Interviewer: The binder covers a mostly helical surface of MESH1, guanosine-3',5'-bis(diphosphate) 3'-pyrophosphohydrolase, where leucines lie among lysines and an arginine.

The target sequence is: MDSDAALLLEAADFAAFKHRDQRRKDTNSTPYINHPIGVARILSHEGGVTDIKVLQAALLHDTVEDTDTTLEELEAKFGEAVAGIVREVTDDKSLPKQERKRLQVEHAPHCSPQAKLVKLADKLYNLRDLNRCTPVGQLSLV

The starting 65-residue minibinder is: QSDRERAKELKRIVSTELKEFLDAIRDSLPDDERFRRIEAQAEDDLEDAKEIYRGLEEEEEEEDQ

Structure prediction before any mutation:
Amino acid sequence: MDSDAALLLEAADFAAFKHRDQRRKDTNSTPYINHPIGVARILSHEGGVTDIKVLQAALLHDTVEDTDTTLEELEAKFGEAVAGIVREVTDDKSLPKQERKRLQVEHAPHCSPQAKLVKLADKLYNLRDLNRCTPVGQLSLV
Amino acid sequence: QSDRERAKELKRIVSTELKEFLDAIRDSLPDDERFRRIEAQAEDDLEDAKEIYRGLEEEEEEEDQ
Repeated sequence: MDSDAALLLEAADFAAFKHRDQRRKDTNSTPYINHPIGVARILSHEGGVTDIKVLQAALLHDTVEDTDTTLEELEAKFGEAVAGIVREVTDDKSLPKQERKRLQVEHAPHCSPQAKLVKLADKLYNLRDLNRCTPVGQLSLV
Repeated sequence: QSDRERAKELKRIVSTELKEFLDAIRDSLPDDERFRRIEAQAEDDLEDAKEIYRGLEEEEEEEDQ
């Protein structure tokens, strides 16, 4: 059985590779990987979350949405529980932005407790990140 | 549109999304310390964002004078 540290590093390494060419849209062009790490850190440091599957899902939560990663690939590598949480937090980008926002609110009470934690930490990170660094050039980030 | 105006609007949008999500899940959250901690942090950050947003609105009114 792998240690929790090894499991976290496996997810972080995977996410860092998948996001390797991506940057946050801010004045510092922050490497994208800082976002999923920050989300996981909110859960562990501020939420007291110790469930390794939740922390791995937080590290991986944008890989399907923002990279060529598939849910099948995540399931094969990290298992059904982790891939399931990522699926719950992945938007359908084929829909218009306003419809995606409406569906997020409509579906929020019905997603798993694990997905609620990840989504809440994600939104909290995004608010704090705007206070840290001015975004460049667009209102379409969300 | 200046960078400051874009930042104000994005803060409003992001804080609105956090508040709407938090309100949507509040009645379905487990009675769980992890959720209470994150919820409390979210409420604090939303309150801070309101004060910043309110102050920016007042600044805009003064500039129009």

How does it sit there?

Designer: It lays two helices, joined by a loop, across that surface. All the structures and binding effects we discuss are computed, not measured. Each variant is compared with the current lead, initially the starting design.

Interviewer: What does Glu17→Trp do, in the binder's first helix?

Designer: The modelled interaction gets weaker. Glu17 forms a salt bridge with the target's Lys101 and touches Val142, whereas tryptophan rests against Lys123 and Leu141. The new packing may not repay the lost charge pair.

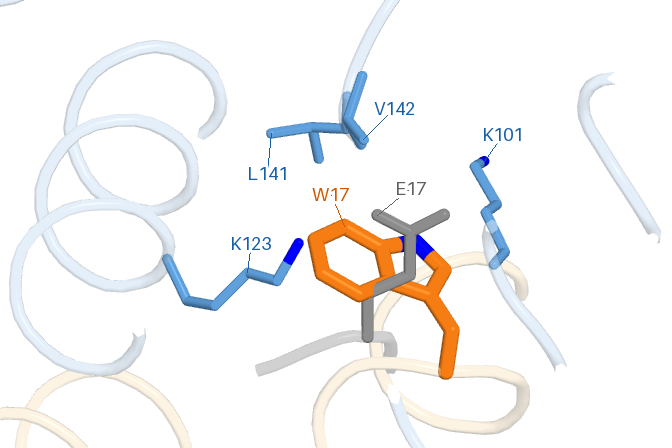
Glu17→Trp near target Lys101, Lys123, Leu141 and Val142, with the old side chain gray, the new one orange and target residues blue. In every panel, a dashed line is a polar contact in that particular model; the text goes by what most predictions agree on, which may be fewer bonds.

Interviewer: And Phe21→Tyr with Ile25→Met, further along that helix?

Designer: Predicted binding is about the same, so the lead stays. Tyrosine keeps the phenylalanine's contacts with the target's Ala108, Lys119, Leu120 and Lys123, adding Gln104. Methionine keeps target Ala108 and Lys116, adding Leu120. Extra contacts need not bring a gain.

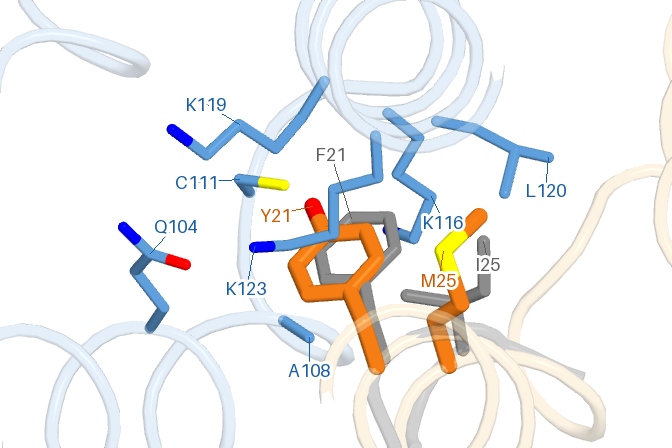
Phe21→Tyr and Ile25→Met, with target residues including Gln104, Ala108, Lys116 and Leu120.

Interviewer: What about Leu18→Asn with Phe21→Ile?

Designer: That variant is far less likely to bind, by the model, which finds no reliable placement for it. A leucine against the target's Lys123 turns polar, and a broadly packed ring becomes a smaller, branched group. This pair alone cannot tell us which matters.

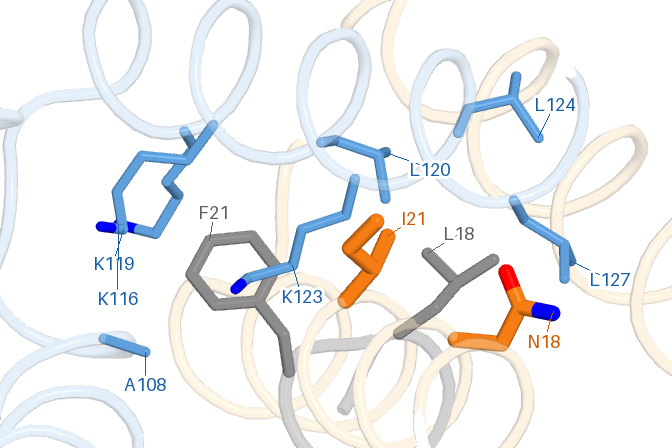
Leu18→Asn and Phe21→Ile laid onto the earlier design's pose, near target Ala108, Leu120 and Lys123.

Interviewer: How does Lys11→Leu fare, in the first helix?

Designer: The modelled interaction gets much stronger, making this the current lead. Both side chains lie against the target's Leu130, but leucine offers it a wholly nonpolar partner, probably a better match than a charged one. The binder's Leu18 and Leu46 also gain contact with target Leu127.

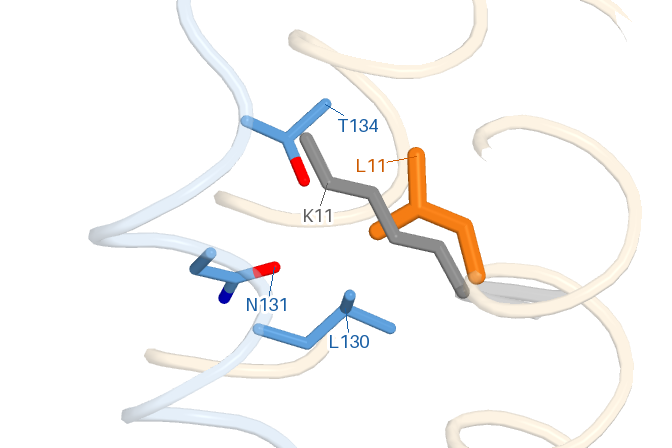
Lys11→Leu beside target Leu130, Asn131 and Thr134.

Interviewer: What happens with Phe35→Ala, in the second helix?

Designer: Predicted binding weakens sharply. In the current lead, the ring sits against the target's Leu120. Alanine makes no lasting contact, the binder shifts, and its Arg34 leaves target Val49 and Leu117. The ring seems to help seat this end of the helix.

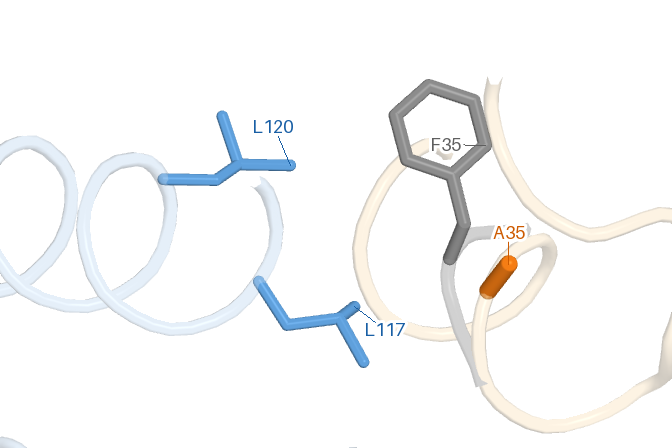
Phe35→Ala with target Leu117 and Leu120.

Interviewer: Take Arg4→Tyr and Asp45→Met, one in each helix.

Designer: Together they make the modelled interaction much weaker. Position 4 trades the target's Leu139 for Val136. Methionine touches target Leu124, Leu127, Arg128 and Asn131, but loses the aspartate's salt bridge to Arg128 and backbone hydrogen bond to Asn131. Either mutation could be responsible.

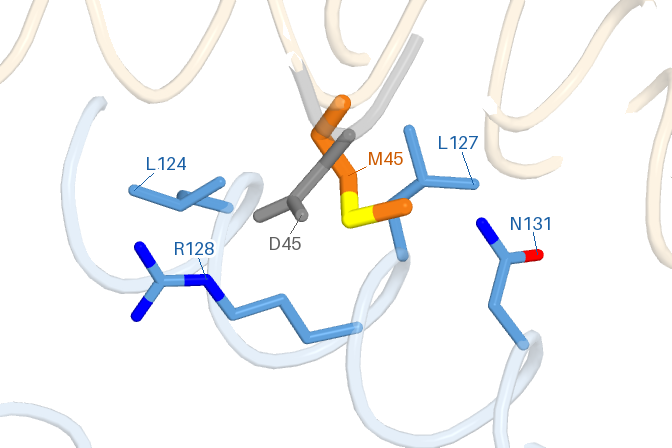
Asp45→Met among target Leu124, Leu127, Arg128 and Asn131.

Interviewer: And Gly55→Arg, late in the second helix?

Designer: By the model, it is more likely to bind, and it becomes the current lead. Glycine only grazes the target's Val136, while arginine settles against it. The carbon stretch of the long side chain may supply the packing, and arginine also generally suits a helix better than glycine.

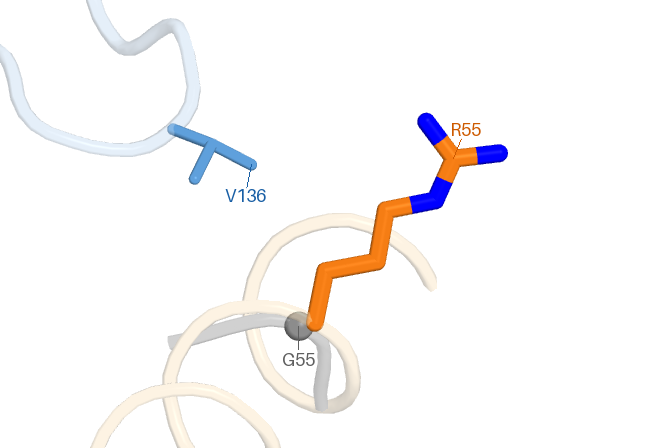
Gly55→Arg beside target Val136.

Interviewer: What does Arg6→Trp do, near the binder's N terminus?

Designer: It leaves the modelled interaction essentially unchanged and is not kept. Neither the current lead's arginine nor the tryptophan holds a consistent target contact, so the large ring apparently has little to work with.

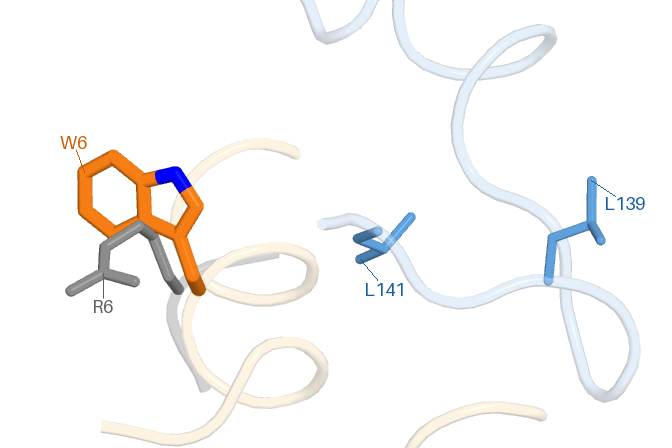
Arg6→Trp with target Leu139 and Leu141.

Interviewer: How about Ile25→Asn, in the first helix?

Designer: Binding becomes far less likely in the model, and no dependable pose emerges. Isoleucine lies against the target's Ala108 and Lys116. Since methionine was tolerated here in a paired variant, the position probably needs nonpolar bulk, which a small amide cannot supply.

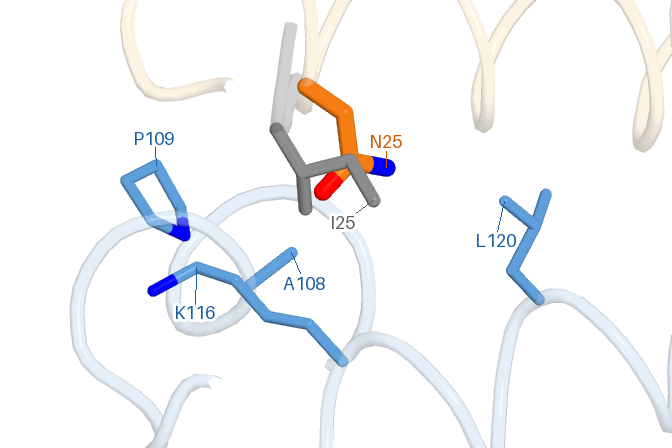
Ile25→Asn laid onto the earlier design's pose, near target Ala108, Pro109, Lys116 and Leu120.

Interviewer: What comes of Leu11→His with Arg55→Ile?

Designer: A much weaker modelled interaction. Histidine still touches the target's Leu130 and adds hydrogen bonds to Asn131 and Thr134, while isoleucine keeps the contact with Val136. Burying a polar ring may cost more than those bonds return, but the two mutations are not separated.

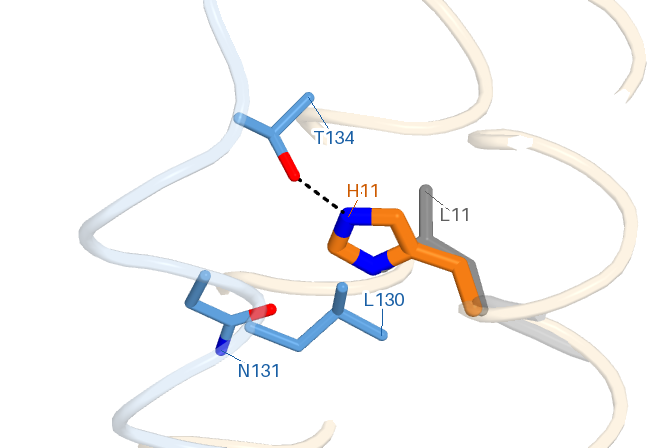
Leu11→His with target Leu130, Asn131 and Thr134.

Interviewer: And Phe21→Tyr on its own?

Designer: The modelled interaction gets weaker. Tyrosine meets the same target residues, Ala108, Lys119, Leu120 and Lys123, so its contacts offer no clear explanation. The hydroxyl may be awkward here, though the earlier variant carrying it held level, with Met25 and on a different lead.

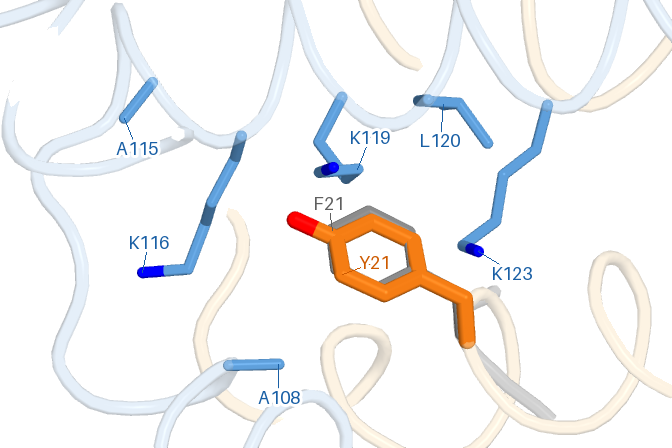
Phe21→Tyr among target residues including Ala108, Lys119, Leu120 and Lys123.

Interviewer: What about Phe35→Ala with Ala49→Gly, both in the second helix?

Designer: The model makes this variant much less likely to bind. Position 35 again loses the target's Leu120, and position 49 gives up Leu127, merely brushing Asn131. Phe35→Ala was very costly alone, so the glycine's share is unknown.

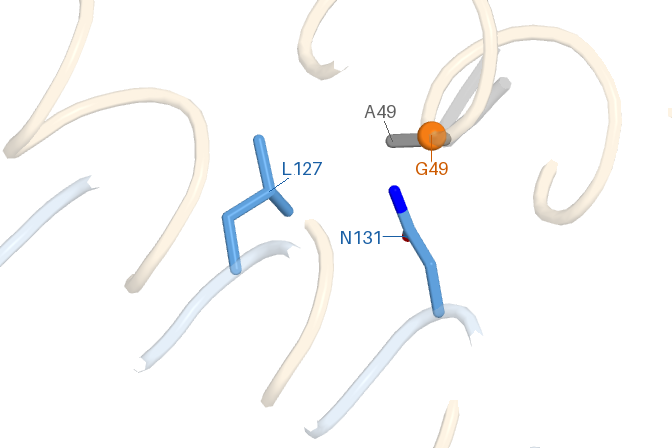
Ala49→Gly near target Leu127 and Asn131.

Interviewer: And Ala49→Trp?

Designer: Predicted binding gets far weaker. Tryptophan touches the target's Leu127, just as alanine does, but the binder's Leu18 loses that residue, and its Leu29 loses target Pro113 and Lys116. The ring is probably too bulky to fit without disturbing other contacts.

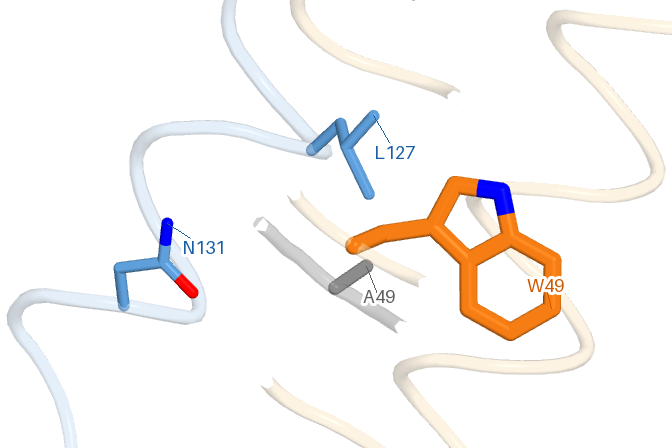
Ala49→Trp beside target Leu127 and Asn131.

Interviewer: How does Leu18→Asn do by itself?

Designer: The modelled interaction holds about level, and the lead stays. Leucine touches the target's Lys123, Leu124 and Leu127. Asparagine loses Leu124 but hydrogen-bonds to the backbone of Lys123, which may compensate. That casts suspicion on Phe21→Ile in the earlier pair, although the lead has changed since.

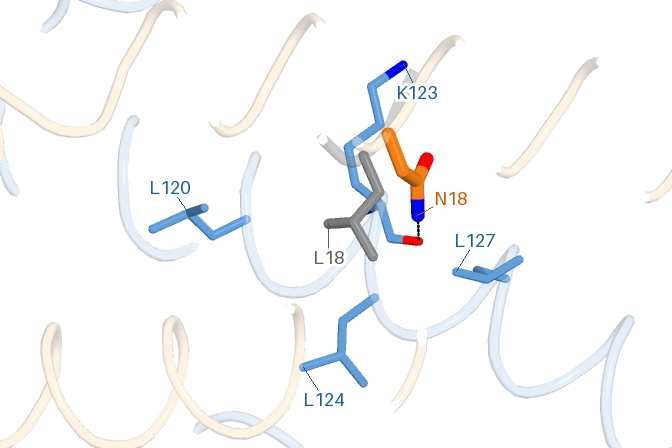
Leu18→Asn with target Leu120, Lys123, Leu124 and Leu127.

Interviewer: What does Leu29→His do, in the connecting loop?

Designer: There is no appreciable change in predicted binding, and it is not carried forward. Leucine rests on the target's Pro113 and Lys116, while histidine just skims Lys116. The binder's Phe35 moves from target Leu120 to those two residues, perhaps covering the loss.

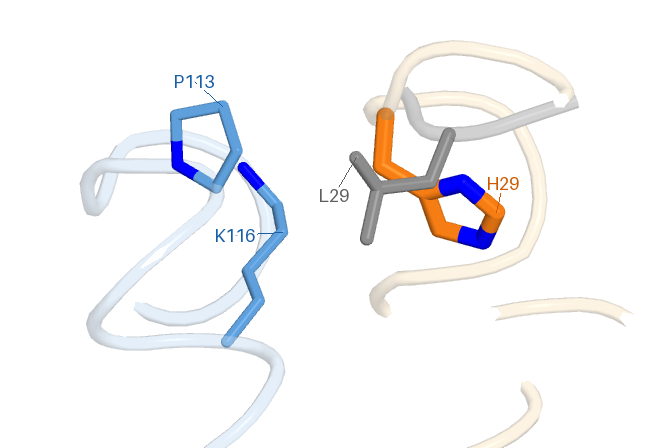
Leu29→His near target Pro113 and Lys116.

Interviewer: And Leu56→Ala, toward the end of the second helix?

Designer: It weakens the modelled interaction greatly. Leucine hardly reaches the target's Thr134, and alanine does touch Val136, so the local contacts don't account for it. The leucine might support the binder's own structure, but that is conjecture.

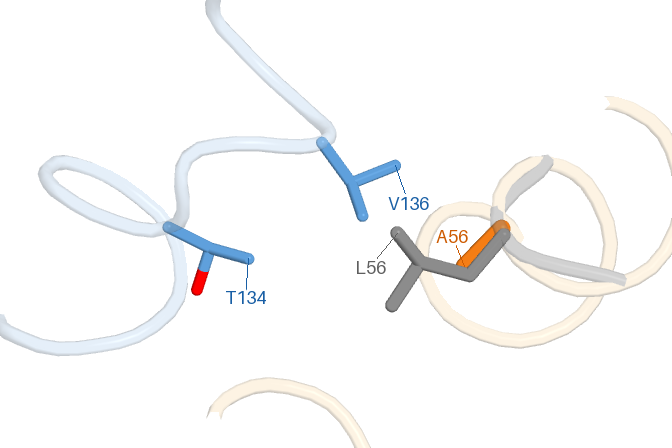
Leu56→Ala with target Thr134 and Val136.

Interviewer: How do Arg34→His and Asp45→Ala fare, both in the second helix?

Designer: The modelled interaction gets stronger, and this becomes the current lead. Histidine keeps the target's Val49 and Leu117, adds Gly48, and hydrogen-bonds to the backbone of Gly47. Alanine exchanges target Leu124 for Leu127 and retains the backbone hydrogen bond to Asn131. The salt bridge to target Arg128 goes, but the binder's Gln41 now hydrogen-bonds to that arginine. Neither mutation can take the credit alone, though the salt bridge is evidently dispensable in this combination.

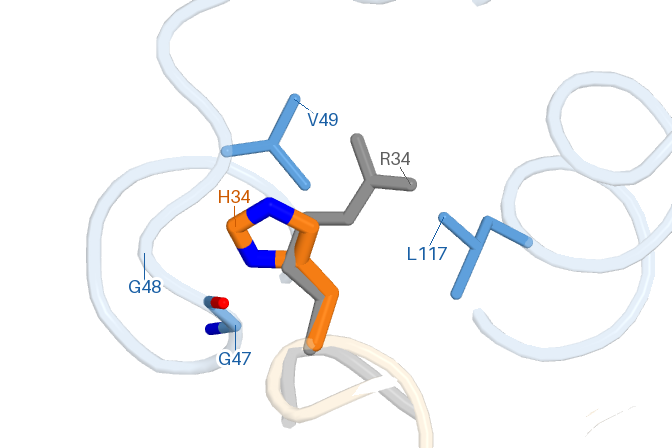
Arg34→His with target Gly47, Gly48, Val49 and Leu117.

Interviewer: What about Leu11→Asp with Leu22→Ile, in the first helix?

Designer: That variant is less likely to bind, by the model. Aspartate makes only glancing contact with the target's Leu130 and Asn131, while isoleucine preserves the packing on Leu120. A charge beside Leu130 is the likelier cause, though the isoleucine may contribute.

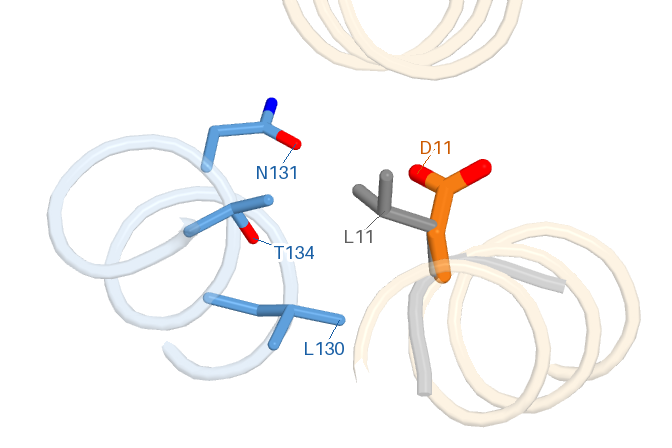
Leu11→Asp near target Leu130, Asn131 and Thr134.

Interviewer: Which design comes out best overall?

Designer: The one carrying Lys11→Leu, Arg34→His, Asp45→Ala and Gly55→Arg. Its modelled interaction is far stronger than the starting design's, and its interface is predicted with confidence.

Its sequence is: QSDRERAKELLRIVSTELKEFLDAIRDSLPDDEHFRRIEAQAEDALEDAKEIYRRLEEEEEEEDQ

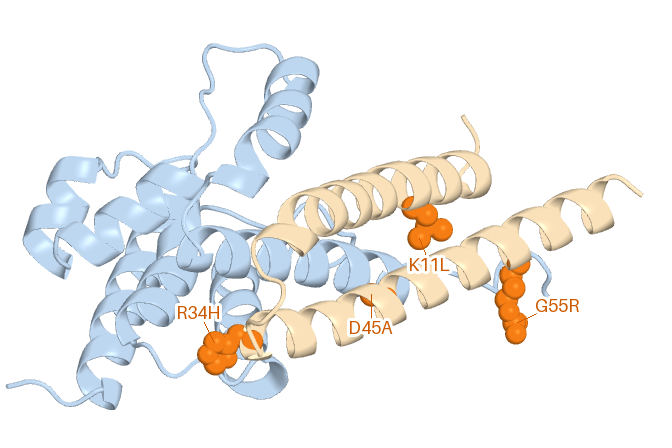
The final complex, with the target pale blue, the binder pale orange and side chains that differ from the start as orange spheres.

Interviewer: So what does this target want from a binder?

Designer: The predictions favor nonpolar cover for the target's Leu120, Leu127 and Leu130. On the binder, that means leucine at 11 against Leu130, phenylalanine at 21 and 35 against Leu120, and a small alanine at 49 against Leu127. Position 25 needs a sizeable nonpolar side chain facing target Ala108 and Lys116.

Around that core, they favor keeping the binder's Glu17, which initially pairs with target Lys101, and its Leu56, for unclear reasons. Arginine at 55 suits target Val136, and the binder's His34 and Ala45 are favored as a pair. Binder positions 6, 18 and 29 each tolerate the single substitution tried.

The predictions argue against shrinking the binder's Phe35 or Leu56, crowding position 49, adding a hydroxyl alone at 21, or making 25 polar, and probably against polar or charged groups at 11. Added contacts and hydrogen bonds do not by themselves strengthen the modelled interaction, so each side chain should match the size and polarity of the patch it faces.